Mutating a minibinder against a YhcH/YjgK/YiaL family protein

The surface this binder covers is an exposed strand edge, together with neighboring strands and loops, on a YhcH/YjgK/YiaL family protein from Dielma fastidiosa. The binder, a 94-residue miniprotein, lays its first strand along that edge and rests its first helix beside it. All structures and outcomes here are computed, so the effects are plausible predictions that no measurement has confirmed.

Target sequence: MIYDTLNNMHLYKGIHPNLDRVIEMIQTHDLSQLPMGKTIIEEDLCWVNRMTYQTKPQAECRFEAHRLYGDVQISLIGCEYMGYTPLADIKLCDDYDPDRDIVHGSGSPLTLCCLNQQMAAVFFAEDAHMAKINPSLETVDKLCFKFKL

Starting binder: GLLAELAREVVRRLSEFLRENFPDLKFDVEAENNGGGFLELTLTFVSPEEEQIVEKLKDFLKDLDIELGDDVIGEIEVKFGPDRRVRVRLRIRR

Predicted complex (target, then binder):
């Protein structure tokens, strides 16, 4: 996984061509102008989903992981904590759903990363992540970029 | 934009209502655009008191719609699923 400032995302160019597309969009667009819902960056390769949700206590959150797409996660409004641990360290709760590209699990986060307006988090297929963590009542306006691995 | 700000306010107000009136309720609320020119807000929860919660929720949403200017919170759909799971969907428009 990568956890760094938005201003430093250019340092991660060259890891994957579809991650490069996401980084380029982050650097060249006013992300606050993205419409709610899905915006295609490159058909089948990259898109961004803008959504809003309420944060929850960590005990109510679960891990997820993806096999086909990596994530770049950015909070436009509000703060949450993103739990991280290696996928190998979680106990799976369900079977992988190939239509949604998702599997869920339980476990303890190895770390919690504060996702405020200055930070980005990148999750690859070997990374399990836990979203929506914040015991304070915060409403988060979230971007989730998908990039084909 | 204006629709995104409205969605965030409805999510915030709904979440606040649920925590104040049902402090032990575990719920998930999210707003997204599934097409059609409006936002869809989805609330999910599991509770043995699901009918009481839905009744109070409908009253709250009616009052909130009036406060927001009427015809902002549209069609409210409630589905009772297996394992006492409830899904409430509503449309947000301006």
């Amino acid at each position: 996984m990568i956890y760094d400032t938005l201003n430093n995302m250019h340092l991660y160019k060259g890891i994957h061509p579809n991650l490069d597309r996401v980084i380029e969009m982050i650097q060249t667009h006013d992300l606050s102008q993205l419409p709610m819902g899905k915006t295609i960056i490159e058909e089948d390769l990259c898109w961004v989903n803008r959504m809003t949700y309420q944060t929850k206590p960590q005990a109510e959150c679960r891990f997820e992981a993806h096999r086909l797409y990596g994530d770049v996660q950015i909070s436009l409004i509000g703060c949450e904590y993103m739990g991280y641990t290696p996928l190998a360290d979680i106990k799976l709760c369900d079977d992988y759903d190939p239509d949604r590209d998702i599997v869920h699990g339980s476990g303890s986060p190895l770390t919690l990363c504060c996702l405020n307006q200055q930070m980005a988090a990148v999750f690859f297929a070997e990374d399990a992540h836990m979203a929506k963590i914040n015991p304070s009542l915060e409403t988060v306006d979230k971007l989730c970029f998908k990039f084909k691995l | 934009g204006l629709l995104a700000e409205l969605a965030r306010e409805v999510v915030r107000r709904l979440s606040e209502f649920l925590r104040e009136n049902f402090p032990d309720l575990k719920f998930d609320v999210e707003a997204e655009n599934n097409g059609g020119g409006f936002l869809e807000l989805t609330l999910t929860f599991v509770s043995p008191e699901e009918e009481q919660i839905v009744e109070k929720l409908k009253d709250f949403l009616k009052d909130l719609d009036i406060e927001l200017g009427d015809d902002v919170i549209g069609e409210i759909e409630v589905k009772f699923g297996p394992d006492r799971r409830v899904r409430v969907r509503l449309r947000i428009r301006r």

At the outset, binder V29 and A31 form backbone hydrogen bonds with target Q54 and T52, pairing the strands. The binder's helix runs from target M36 at one end of the site, past I77, T139 and D141, to L137 at the other. Each step mutates the baseline, meaning the best design so far, and is compared with it. Mutations always refer to the binder.

Step 1. A4D and S15D place acidic side chains on the first helix, where A4 packs against target M36 and S15 hydrogen-bonds to target Q54. The pair ranks lower and is dropped. D4 forms a salt bridge with target R50, and binder R8 gains one with target D141, but D15 keeps only a packing contact with Q54. Losing the serine's hydrogen bond may outweigh the new charge pairs, or position 4 may suit a smaller residue. The two effects cannot be separated here.

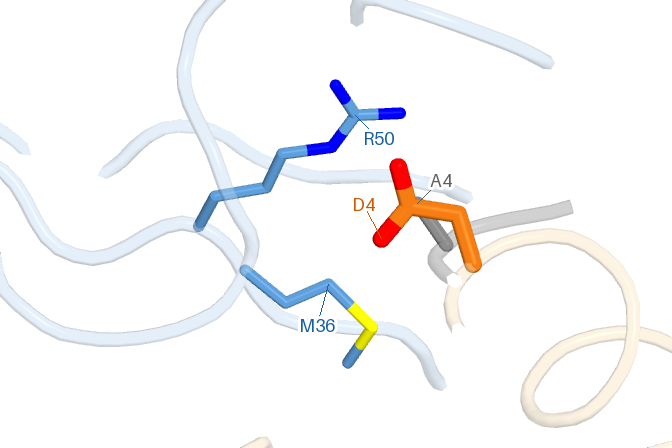
A4D beside target M36 and R50, with the old side chain in gray, the new one in orange and target residues in blue. Each close-up shows one of several predicted models, with close polar atoms joined by dashes; the text counts only contacts that most of the models share.

Step 2. A7N changes a helix alanine that only grazes target T52. The variant underperforms in silico, and A7 stays. No reliable binding pose emerges, so there are no new contacts to interpret. Asparagine is larger and more polar than alanine and favors helices less, any of which could contribute.

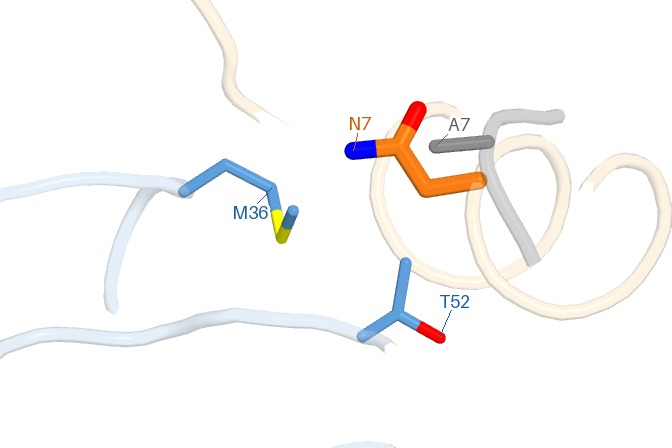
A7N overlaid on the baseline pose, with target M36 and T52.

Step 3. V11P replaces a helix valine that packs against target T52, Y53 and T139. Predicted affinity is far lower, and the mutation is discarded. The model cannot place this variant on the target with confidence. Proline lacks the backbone NH that a helix needs for its hydrogen bonds, so it probably distorts the helix in the middle of its binding face.

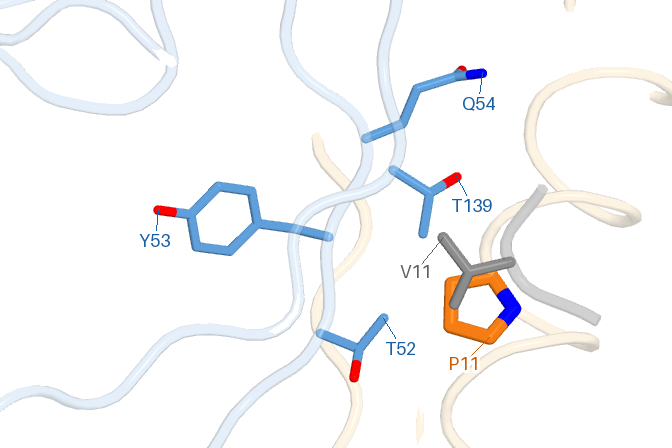
V11P with target T52, Y53, Q54 and T139.

Step 4. N33S shortens a residue on the binder's first strand, where asparagine packs against target M36 and hydrogen-bonds to its backbone. This design ranks higher and becomes the baseline. S33 still packs against M36 but gives up the hydrogen bond. The contacts do not explain the gain, though they suggest that this bond is dispensable.

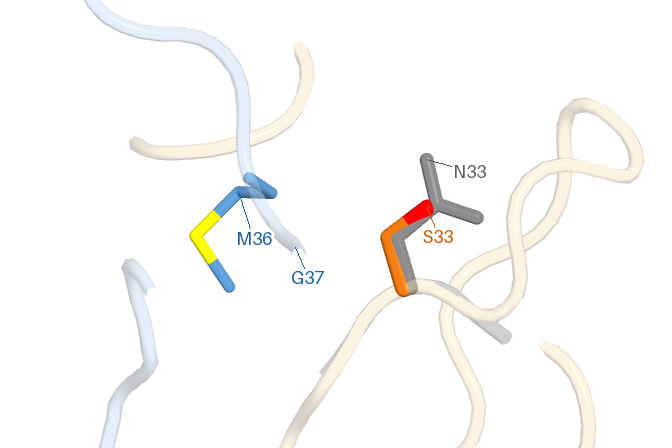
N33S next to target M36 and G37.

Step 5. E30D removes one methylene from a strand glutamate that lies against target Y53 and forms a salt bridge with target K132. The variant is predicted to bind more weakly, so E30 is retained. D30 keeps the salt bridge but loses Y53, and the backbone hydrogen bond between binder V29 and target Q54 disappears. Binder R85 also comes close to the like-charged target R100. Glutamate's length may let it reach the lysine without disturbing the strand pairing.

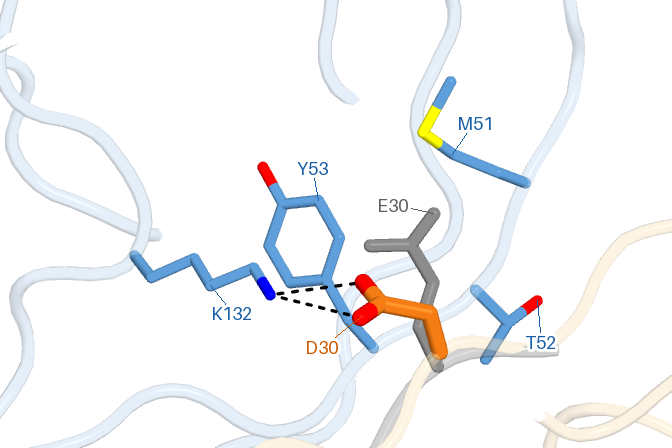
E30D with target M51, T52, Y53 and K132.

Step 6. D28E lengthens an aspartate on the same strand, which forms salt bridges with target K56 and K132. The mutation is predicted to be highly damaging and is not kept. E28 still pairs with these lysines, and binder R19 even gains a hydrogen bond to target Q54, so the contacts offer no clear reason. Perhaps the shorter, less flexible aspartate holds its charge in place at a lower cost.

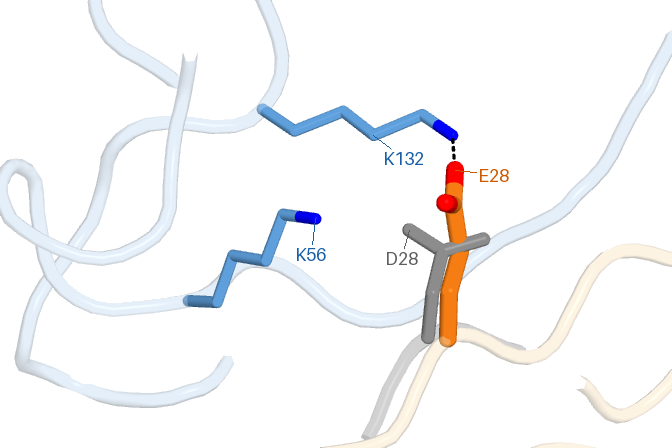
D28E with target K56 and K132.

Step 7. R8H exchanges a helix arginine that, in the current baseline, packs against target T52, I77 and T139. The variant outperforms the baseline in silico by a wide margin and replaces it. H8 packs against I77, T139 and D141 and forms a hydrogen bond with D141. Binder A7 now touches target M36, and binder V29 packs against target Q54. A compact ring with a polar edge seems to suit this partly hydrophobic, partly acidic patch better than a long, flexible arginine, and may let the helix settle closer.

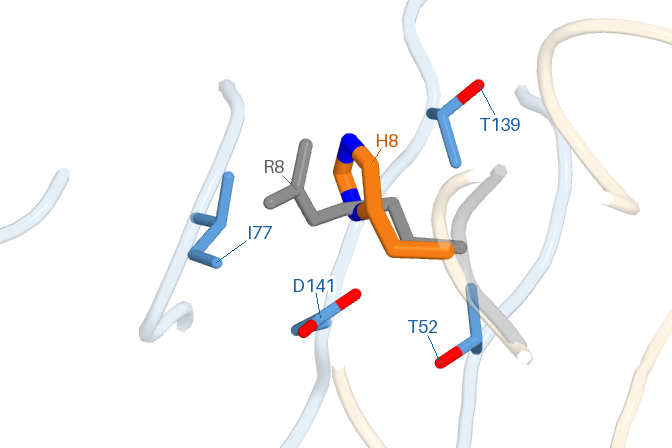
R8H among target T52, I77, T139 and D141.

Step 8. A7M and R19S alter opposite ends of the helix face, where A7 touches target M36 and R19 lies against target L137. Together they rank far lower, and neither is carried forward. The prediction yields no dependable pose. Methionine may crowd a spot that also fares poorly with asparagine, and serine may be too short to reach L137, but the loss cannot be assigned to either.

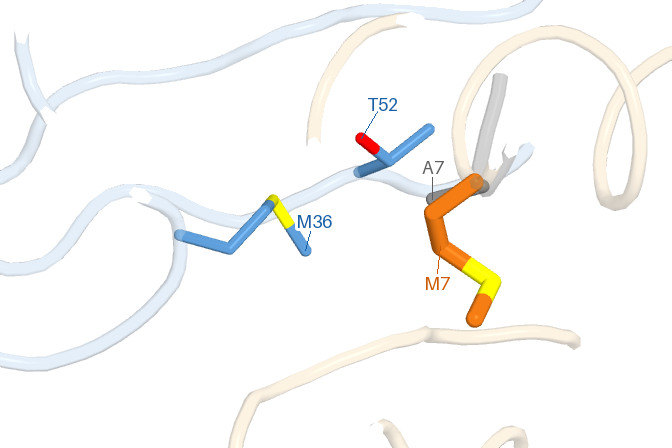
A7M with target M36 and T52.

Step 9. E32Q and S33M change adjacent strand residues: E32 makes only glancing contact with target M36, while S33 packs against it. The combination is predicted to be advantageous, and both mutations enter the baseline. Q32 packs against target M51, and M33 covers M36 and G37, although binder L39 loses its contact with M36. A neutral amide is easier to place beside a methionine than a carboxylate is, and a flexible hydrophobic chain can mold itself to a loop. Either or both could account for the gain.

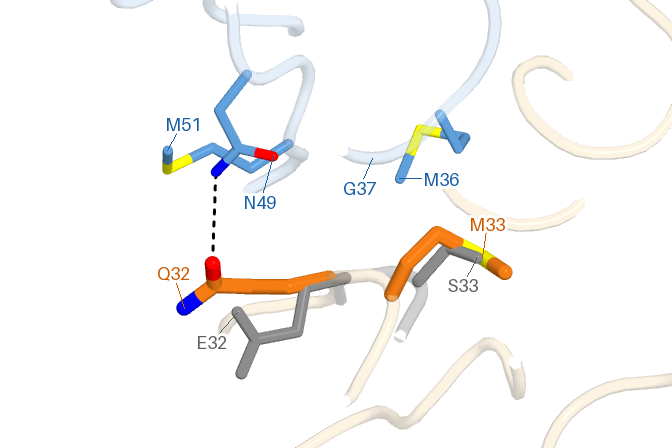
E32Q and S33M with target M36, G37, N49 and M51.

Step 10. R19Q substitutes a shorter, neutral side chain for the helix arginine resting on target L137. Predicted affinity is lower, so the arginine remains. Q19 still touches L137, leaving the contacts essentially unchanged. Arginine's extra length or its charge may matter in a way they do not reveal.

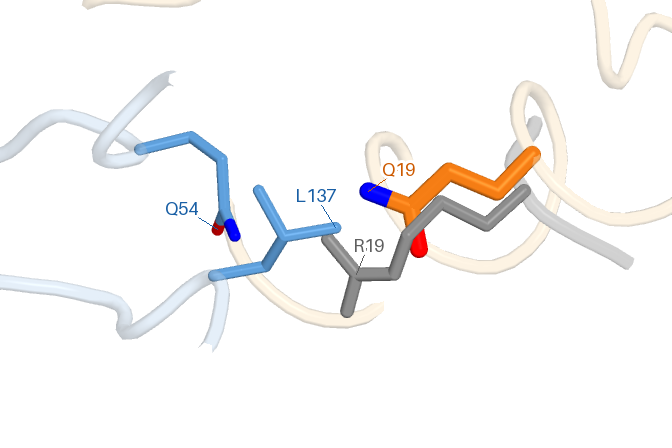
R19Q near target Q54 and L137.

Step 11. A4L enlarges the alanine that sits against target M36 near the start of the helix. This variant is predicted to bind much more weakly and is set aside. L4 packs against target D141 instead of M36, and binder H8 loses its hydrogen bond to D141. Further along, binder V11 and R12 both lose contact with target T139. The added bulk appears to shift the helix, sacrificing established contacts along its face.

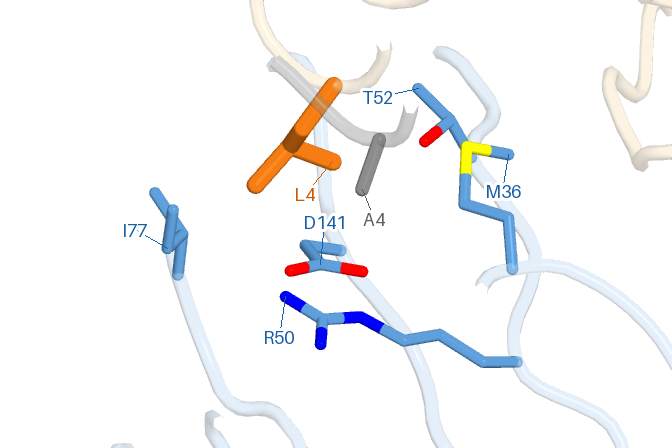
A4L with target M36, R50, T52, I77 and D141.

Step 12. A4M and E30Q replace the alanine against target M36 and the glutamate that engages target Y53 and K132. The design underperforms badly in silico, leaving the baseline unchanged. M4 reaches both M36 and target R50, but binder H8 loses target I77 and D141. Q30 packs against target M51 and Y53 and has no charge to pair with K132. Both a displaced helix and a missing salt bridge are plausible causes.

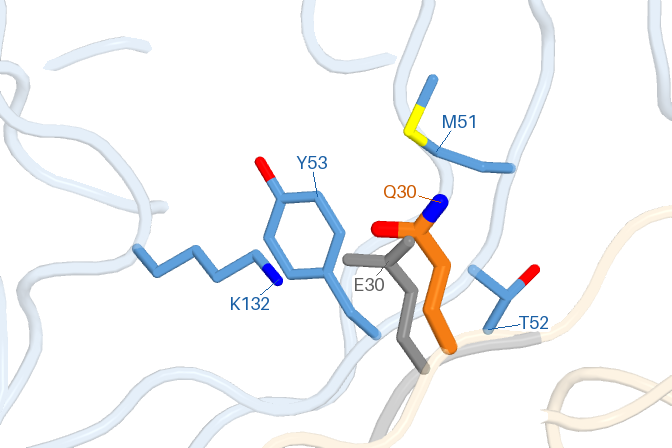
E30Q with target M51, T52, Y53 and K132.

Step 13. K26P acts on the loop leading into the binder's first strand, where lysine touches target E60. It is predicted to be tolerated, with no clear gain, so the baseline keeps K26. P26 also packs against E60. The lysine makes no salt bridge there, so its charge probably contributes little, and a loop can often accommodate proline more easily than a helix can.

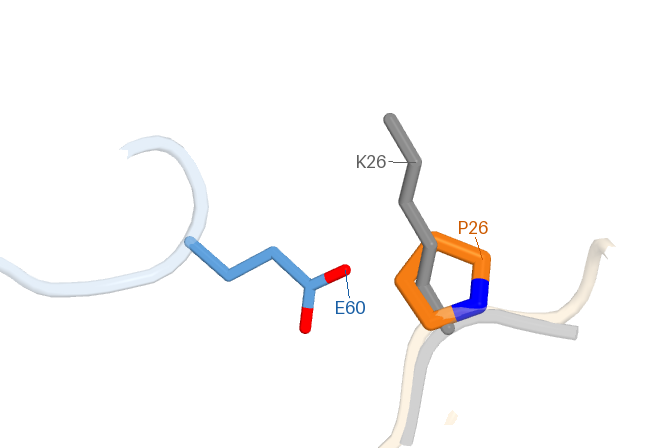
K26P beside target E60.

Step 14. K26P is paired with E75G. K26 touches target E60, whereas E75, on the binder's third strand, has no persistent contact with the target. The variant ranks about level with the baseline and is not adopted. P26 now only brushes E60, and G75 stays clear of the interface. This suggests that close contact with E60 is of little importance.

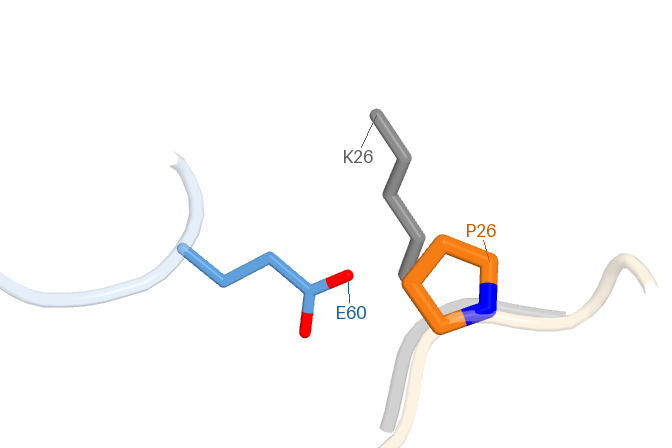
K26P, from the variant that also carries E75G, with target E60.

Step 15. R19Q and E30I change the arginine on target L137 and the glutamate that contacts target Y53 and K132. Predicted affinity is much lower, and the baseline stands. Q19 keeps L137, while I30 packs against target M51 and Y53 without a salt bridge, and binder Q32 loses M51. Because R19Q alone carries a smaller penalty in step 10, E30I probably adds to the loss. Hydrophobic packing seems a poor substitute for the charge pair.

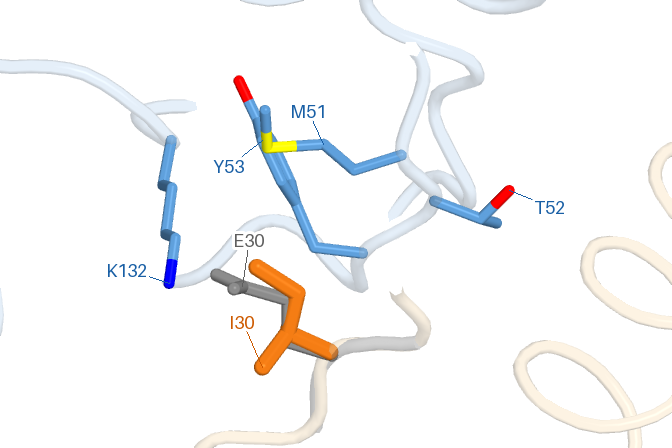
E30I with target M51, T52, Y53 and K132.

Step 16. A4I and E30M put larger or less polar side chains in place of the alanine on target M36 and the glutamate on target Y53 and K132. The result ranks far lower, and both mutations are rejected. I4 contacts M36 and target R50, but binder A7 loses M36 and binder H8 loses target D141. M30 packs against target M51 and Y53 and leaves K132 without this acidic partner. The pattern resembles step 12, again with two possible causes.

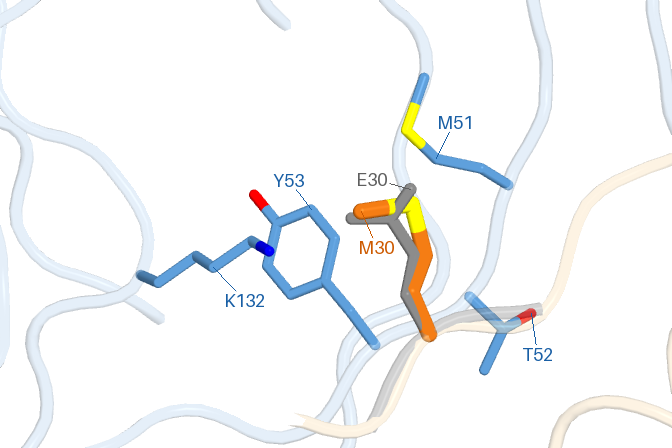
E30M with target M51, T52, Y53 and K132.

Step 17. K26P, at the loop contact with target E60, is combined with K56N. This K56 is the binder's own, on its second helix, and makes no lasting contact with the target. Predicted affinity is essentially unchanged, and the baseline is kept. P26 packs against E60, N56 remains outside the interface, and binder V29 gains a packing contact with target Q54. Neither lysine appears to contribute much.

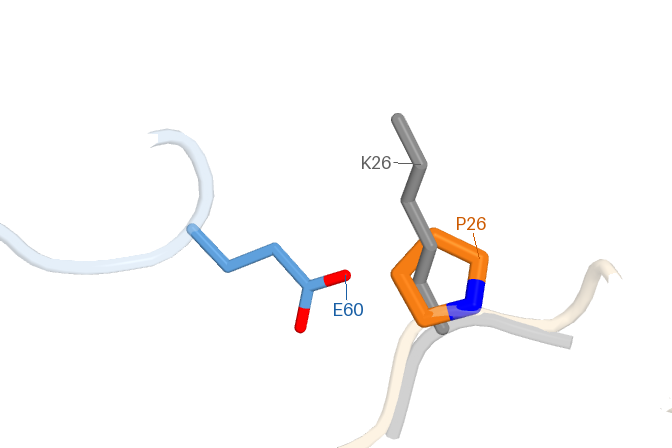
K26P, from the variant that also carries K56N, with target E60.

The best design overall is the one from step 9, which differs from the start by R8H, E32Q and N33M, the last reached by way of serine. It ranks far higher than the starting binder, and its interface is predicted with confidence.

Final binder: GLLAELAHEVVRRLSEFLRENFPDLKFDVEAQMNGGGFLELTLTFVSPEEEQIVEKLKDFLKDLDIELGDDVIGEIEVKFGPDRRVRVRLRIRR

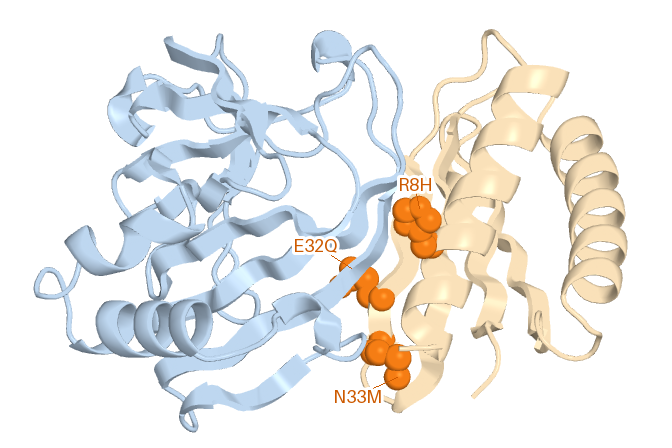
The final complex, with the target in pale blue, the binder in pale orange and side chains that differ from the start as orange spheres.

Against this target, the predictions favor a binder strand paired to target T52 and Q54, with acidic side chains of particular lengths. Aspartate at binder position 28 meets target K56 and K132, while glutamate at 30 spans target Y53 and K132. Swapping either acid for the other is unfavorable, as is every tested design with a neutral residue at 30. Further along, glutamine at 32 and methionine at 33 are favored as a pair, covering target M51, M36 and G37.

On the binder's helix, the predictions favor histidine at 8, packed against target I77 and T139 and hydrogen-bonded to D141. Alanines at 4 and 7 are best kept, since every variant with a larger residue at either position ranks lower. Valine at 11 lies at the center of the face, where proline should be avoided. Serine at 15 hydrogen-bonds to target Q54, though it is never tested alone, and arginine at 19 is preferred to glutamine over target L137. Binder positions 26, 56 and 75 accept the substitutions tried, with no predicted benefit.